# Nanobody mutations against a phosphopantetheine attachment site

The starting design was a nanobody (VHH) modelled against a phosphopantetheine attachment site protein from Micromonosporaceae, possibly a single domain of it.

Target sequence: MSVDVAALQKEAIEWVREWNEDDLPVELDADTPLLAKGLLDSMGMVAFVSFLEERFDLRFDFTSFVPGPNASIRTLLDHCLGR

Starting nanobody: QVQLVESGGALVQPGGSLRLSCAASGFAVSTSNMRWYRQAPGKEREWVAAIDGIFGYATYEDSVKGRFTISRDDARNTVYLQMNSLKPEDTAVYYCAAITYTIVPTTGRITPYYHWGQGTQVTVSS

A model of the two together, with the target as the first chain:
Amino acid sequence: MSVDVAALQKEAIEWVREWNEDDLPVELDADTPLLAKGLLDSMGMVAFVSFLEERFDLRFDFTSFVPGPNASIRTLLDHCLGR
Amino acid sequence: QVQLVESGGALVQPGGSLRLSCAASGFAVSTSNMRWYRQAPGKEREWVAAIDGIFGYATYEDSVKGRFTISRDDARNTVYLQMNSLKPEDTAVYYCAAITYTIVPTTGRITPYYHWGQGTQVTVSS
Repeated sequence: MSVDVAALQKEAIEWVREWNEDDLPVELDADTPLLAKGLLDSMGMVAFVSFLEERFDLRFDFTSFVPGPNASIRTLLDHCLGR
Repeated sequence: QVQLVESGGALVQPGGSLRLSCAASGFAVSTSNMRWYRQAPGKEREWVAAIDGIFGYATYEDSVKGRFTISRDDARNTVYLQMNSLKPEDTAVYYCAAITYTIVPTTGRITPYYHWGQGTQVTVSS
């Protein structure tokens, strides 16, 4: 069973749009910095990681996993997929 | 009851400075994401700045970086927007907004709630 990364990126983009109630501060794609561009705050990042954990049946170790201000949907999904 | 009240909007000349205030009640600014938005006549509302409640990170829209500073006073439960080097294109109604959260204990789901003030008018003109 193959993983469709483009479909997962689309799903993640929609999640971030819903988090912002479609009132985005900048255009959003898979490479947009989530924290640095104001798309998520610290609580939003926790919620997004939790969404990824549920979607991919994973567990992040938050004591060792610290997304930088330039973390994007692509970089976070790459981490989830072991890339 | 959550309430946000903006103040400090005024008429100023280009190059001038202005400080907006947003007094919050019903929640703590120190644990919330506090934001400023603005809406110019005939335009959609746009995000201007945010301050993260937990980490205190301030973020800014590109056109205001270096000119605007968001800050907060946790003891007064108030957020500020210091606006320097004002330009005519900064003319807008400025809104304070807050994101508060609930956590569903059984699932851990975090649900954001958006709260808005009434707005304060800033006019930059000769």

All structures and effects on binding were computed rather than measured. Numbering runs sequentially along each chain, without an antibody scheme.

The nanobody's CDR3 loop covered a hydrophobic helical patch formed by target Trp19, Met43, Val46 and Ala47, while CDR1 and CDR2 met target Gly38, Asp41 and Ser42. In the binder's framework, Arg45 and Asp62 formed salt bridges with target Asp23 and Lys37, respectively. Each candidate was made by mutating the template, the best nanobody so far.

## Thr59 to Tyr, Tyr101 to Phe and Ile110 to Leu

In CDR2, Thr59 grazed target Leu35, Ala36 and Gly38. In CDR3, Tyr101 lay against target Trp19 and Met43 and hydrogen-bonded to Asp41, while Ile110 spanned the hydrophobic patch. Predicted affinity was lower, and no reliable pose emerged. Phenylalanine lacks the hydroxyl that could bond to Asp41, but any of the three mutations may have contributed.

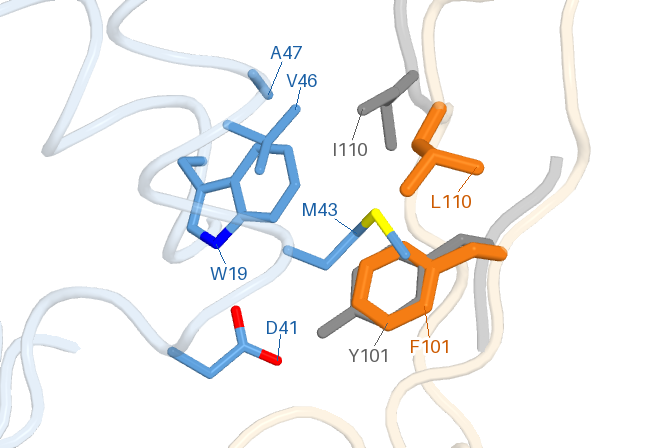
Tyr101 to Phe and Ile110 to Leu on the template's pose, with old side chains gray, new ones orange, and target Trp19, Asp41, Met43, Val46 and Ala47 blue. Only one of the repeated predictions is pictured each time, with dashes for its possible hydrogen bonds; some don't hold up in repeat predictions, and the text doesn't count them.

## Asn33 to Phe and Arg35 to Asn

Within CDR1, Asn33 rested on target Asp41, and Arg35 hydrogen-bonded to the backbone of target Gly38. This candidate underperformed in silico and could not be placed with confidence. Asparagine may have lacked arginine's reach, though the two mutations were not separated.

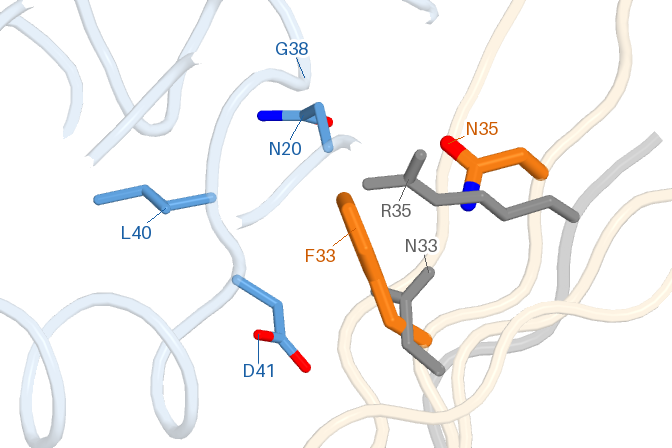
Asn33 to Phe and Arg35 to Asn near target Asn20, Gly38, Leu40 and Asp41.

## Pro112 to Trp

Pro112 in CDR3 sat against target Trp19. The mutation was predicted to weaken binding. The resulting pose was uncertain, perhaps because a bulky indole could not fit where the compact proline ring had been.

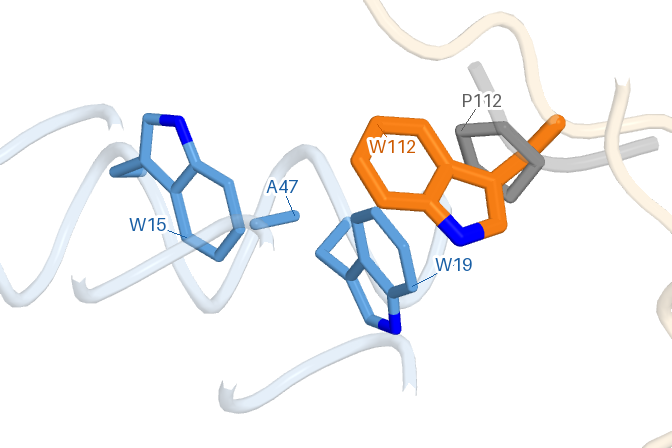
Pro112 to Trp on the template's pose, beside target Trp15, Trp19 and Ala47.

## Phe55 to Thr

The ring of Phe55 in CDR2 leaned on target Ser42. Predicted affinity was higher with threonine, and this candidate became the template. Thr55 only brushed Ser42, suggesting that a small polar side chain suited this polar spot better than an aromatic ring.

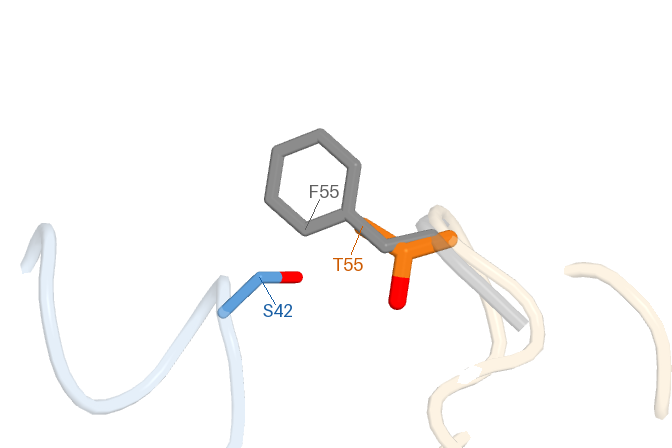
Phe55 to Thr beside target Ser42.

## Asn33 to Phe and Arg109 to Thr

In the new template, Asn33 hydrogen-bonded to target Asp41, and Arg109 in CDR3 scarcely reached target Glu54. The pair was predicted to be beneficial, and both were carried forward.

Phe33 lay against target Leu40 and Asp41, while Thr109 made no lasting contact. Binder Tyr57 gained contacts with target Ala36 and Pro69, although binder Arg35 lost its backbone hydrogen bond. Broader packing by the ring may have helped, but so may the change at 109. The result also cast suspicion on Arg35 to Asn in the earlier pairing.

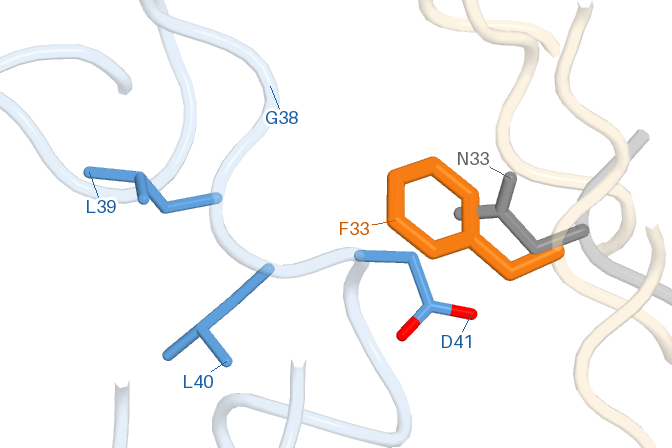
Asn33 to Phe among target Gly38, Leu39, Leu40 and Asp41.

## Ser32 to Thr, Phe33 to Leu and Ile110 to Leu

Ser32 in CDR1 skimmed target Asp41, Phe33 covered target Leu40 and Asp41, and Ile110 met target Met43, Val46 and Ala47. By the model, this candidate was much less likely to bind. Thr32 had no stable contact, Leu33 lost Leu40, and Leu110 lost Val46. Both leucines preserved hydrophobicity, so side-chain shape may have mattered.

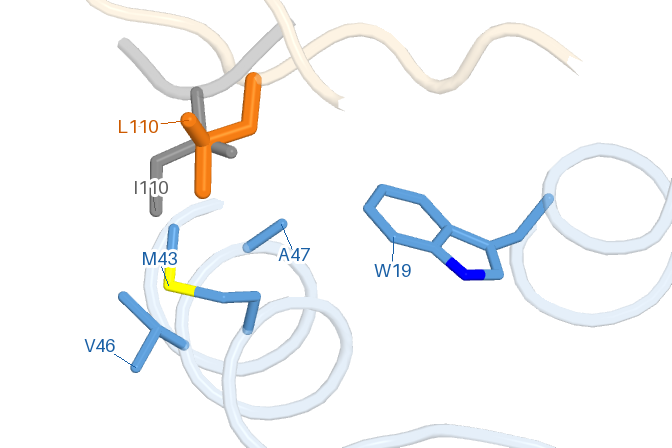
Ile110 to Leu beside target Trp19, Met43, Val46 and Ala47.

## Phe33 to Tyr

This mutation added a hydroxyl to the ring lying on target Leu40 and Asp41. It was predicted to be neutral, and the template stayed. Tyr33 kept both contacts and hydrogen-bonded to the backbone of target Gly38, a gain possibly offset by the cost of removing water from the hydroxyl.

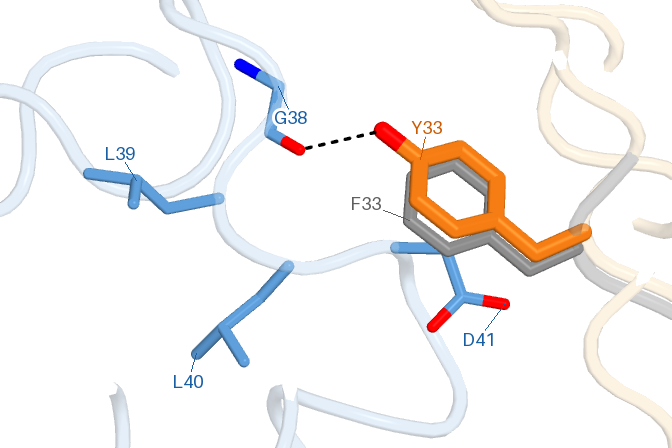
Phe33 to Tyr with target Gly38, Leu39, Leu40 and Asp41.

## Ile99 to Trp

Ile99 in CDR3 made only glancing contact with target Trp19. Tryptophan was predicted to be strongly deleterious and gave no dependable pose. A light contact need not imply spare room, and the larger ring may have crowded the interface.

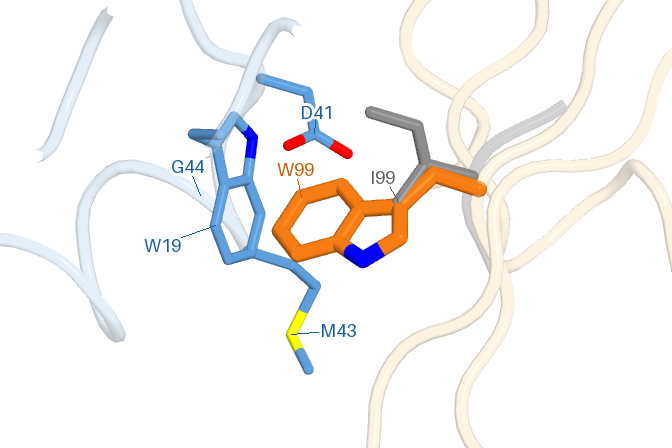
Ile99 to Trp on the template's pose, near target Trp19, Asp41, Met43 and Gly44.

## Pro112 to Val

Here valine replaced the proline resting on target Trp19. Predicted affinity was far lower, with no trustworthy placement. Since both a small and a large replacement fared worse, proline's ring shape or its restraint of the CDR3 backbone was probably important.

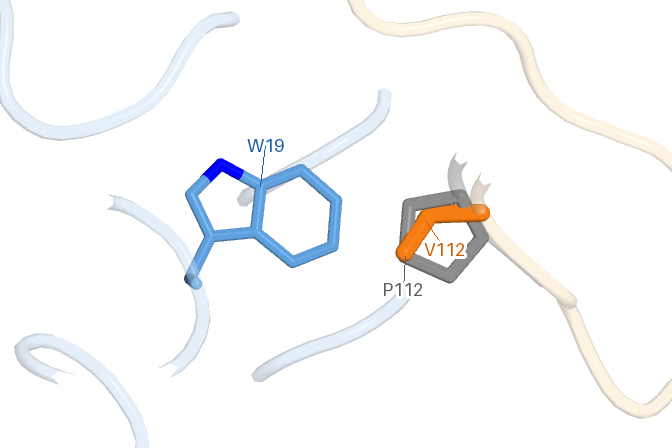
Pro112 to Val next to target Trp19.

## Asp52 to Pro

Asp52 in CDR2 hydrogen-bonded to the side chain and backbone of target Ser42, despite lying against the similarly charged target Asp41. The candidate underperformed badly in silico, and its pose was unresolved. Proline's side chain can make neither bond, and it may also have distorted the loop.

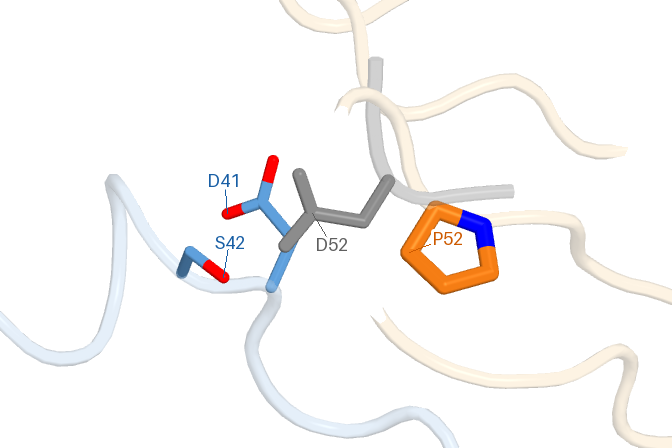
Asp52 to Pro beside target Asp41 and Ser42.

## Phe33 to Ile, Thr59 to His and Ile99 to Val

Phe33 contacted target Leu40 and Asp41, Thr59 sat on target Ala36 and Gly38, and Ile99 grazed target Trp19. Together the mutations were predicted to weaken binding greatly. Losing the ring at 33 was one plausible cause, but without a reliable pose the contacts offered no explanation.

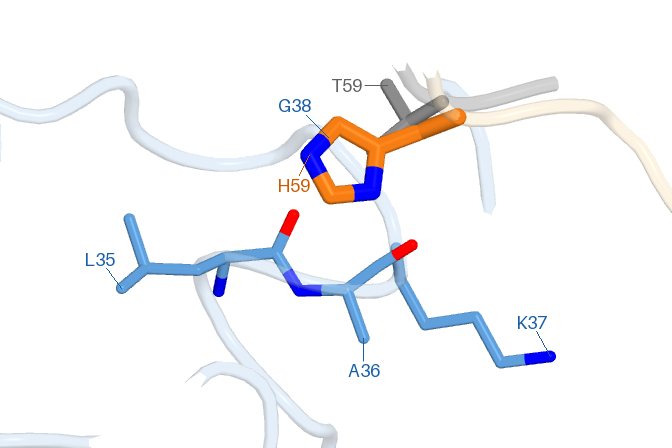
Thr59 to His near target Leu35, Ala36, Lys37 and Gly38.

## Phe33 to Tyr and Tyr114 to Thr

Phe33 lay on target Leu40 and Asp41, while Tyr114 in CDR3 touched target Trp19 and Glu21 and hydrogen-bonded to the Trp19 backbone. Predicted affinity was essentially unchanged, so the template was retained. Tyr33 and binder Arg35 both bonded to the backbone of target Gly38, whereas Thr114 hardly reached Glu21. Since Tyr33 alone had been neutral, the ring at 114 appeared dispensable.

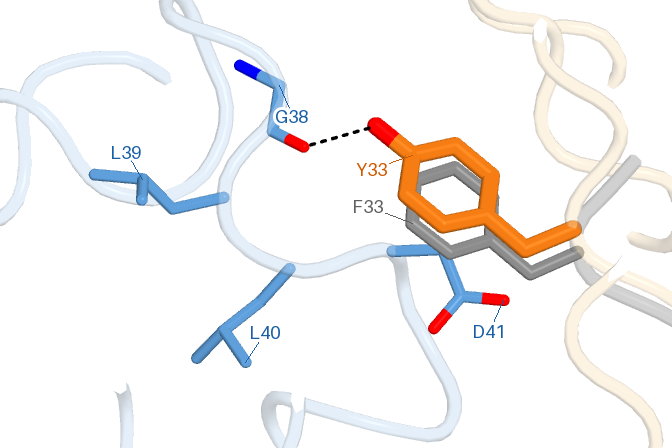
Phe33 to Tyr alongside target Gly38, Leu39, Leu40 and Asp41.

## Asp52 to Thr

Threonine replaced the aspartate that sat beside target Asp41 and hydrogen-bonded to target Ser42. The mutation was predicted to be highly deleterious, leaving no credible pose. With both proline and threonine faring poorly, the carboxylate's hold on Ser42 probably outweighed any repulsion from Asp41.

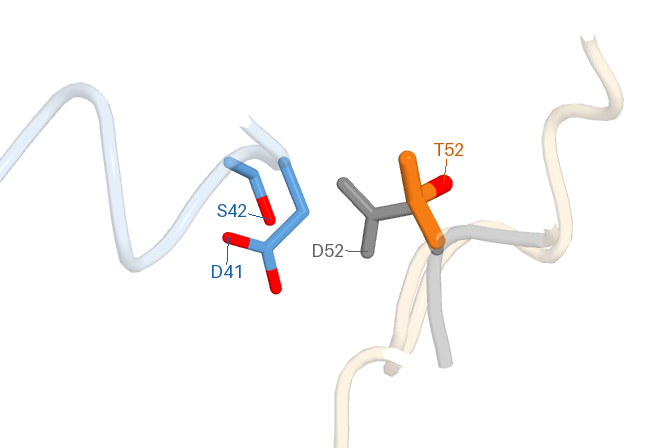
Asp52 to Thr on the template's pose, beside target Asp41 and Ser42.

## Ser32 to His, Tyr57 to Leu and Ile99 to Val

Tyr57 in CDR2 rested on target Ala36 and Pro69, while Ser32 and Ile99 lightly touched target Asp41 and Trp19, respectively. The model rated this candidate less likely to bind. Leu57 met target Leu35 instead, and neither His32 nor Val99 held a contact. Binder Asp62 also lost its salt bridge to target Lys37, so several losses may have added up.

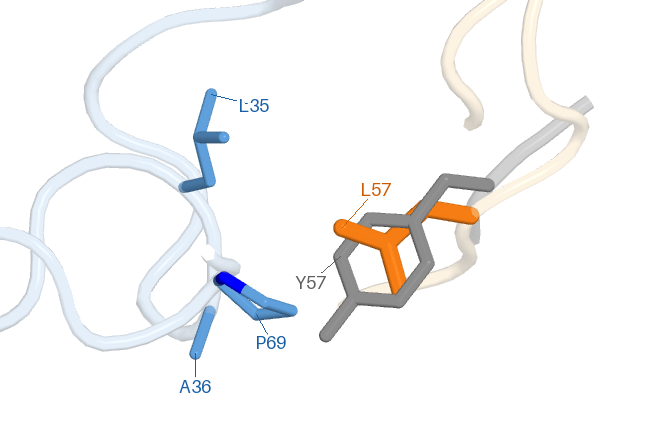
Tyr57 to Leu near target Leu35, Ala36 and Pro69.

## Phe33 to Tyr, Tyr113 to Lys and Tyr114 to Thr

Phe33 covered target Leu40 and Asp41. In CDR3, Tyr113 had no persistent contact, and Tyr114 met target Trp19 and Glu21. The combination was predicted to strengthen binding, and all three mutations entered the template.

Tyr33 extended its packing to target Gly38, Thr114 hydrogen-bonded to Glu21, and Lys113 just reached the same glutamate. Binder Arg35 and Thr59 gained hydrogen bonds to the backbone of target Gly38 and Ala36, respectively. Only Lys113 distinguished this candidate from the earlier neutral pair, so it appeared to tip the balance in this background, perhaps by bringing positive charge near an acidic loop.

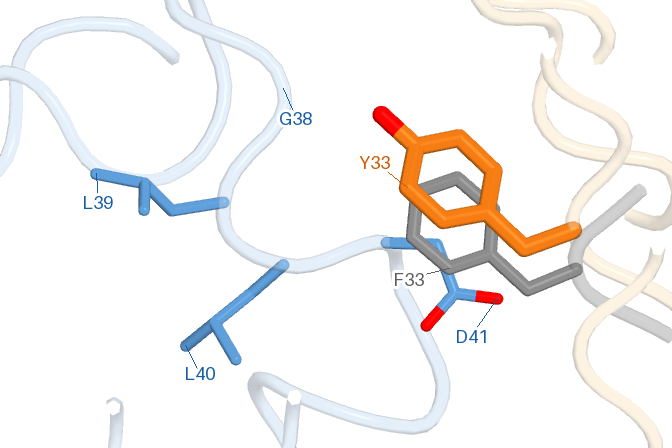
Phe33 to Tyr against target Gly38, Leu39, Leu40 and Asp41.

## Tyr101 to Trp and Ile110 to Leu

Tyr101 lay on target Trp19 and Met43 and hydrogen-bonded to Asp41, while Ile110 covered the hydrophobic patch. Predicted affinity was much lower, and the candidate could not be placed reliably. Added bulk, the lost hydroxyl or leucine's different branching may each have disturbed the fit.

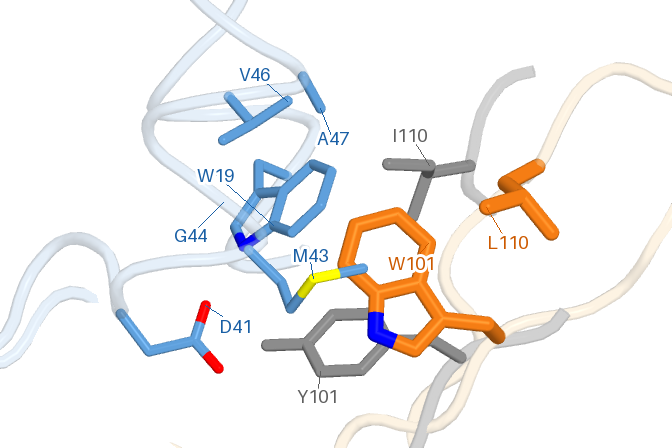
Tyr101 to Trp and Ile110 to Leu among target Trp19, Asp41, Met43, Gly44, Val46 and Ala47.

## The overall best design

The best candidate differed from the start by Asn33 to Tyr, Phe55 to Thr, Arg109 to Thr, Tyr113 to Lys and Tyr114 to Thr. It far outperformed the starting design in silico, although its interface was predicted with only moderate confidence.

Final nanobody: QVQLVESGGALVQPGGSLRLSCAASGFAVSTSYMRWYRQAPGKEREWVAAIDGITGYATYEDSVKGRFTISRDDARNTVYLQMNSLKPEDTAVYYCAAITYTIVPTTGTITPKTHWGQGTQVTVSS

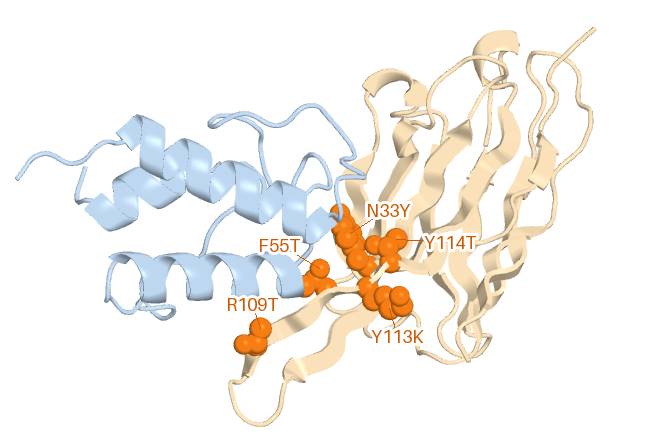
The final complex, with the target pale blue, the binder pale orange, and side chains that differ from the start as orange spheres.

## What this target wants from a binder

The predictions favored a close fit of binder Tyr101, Ile110 and Pro112 over the hydrophobic patch around target Trp19 and Met43. Every candidate that altered them fared worse, though only Pro112 was tested alone. They also favored Asp52 for hydrogen bonding to target Ser42, and a small polar residue at binder position 55.

Combined mutations suggested a preference for aromatic rings at binder positions 33 and 57, arginine at 35, and a positive side chain at 113 near target Glu21. The framework salt bridges from Arg45 and Asp62 were present in the best design, but neither residue was mutated.

The predictions argued against replacing Asp52 or Pro112, adding bulk at 99 and, less certainly, placing aliphatic residues at 33 or leucine at 110.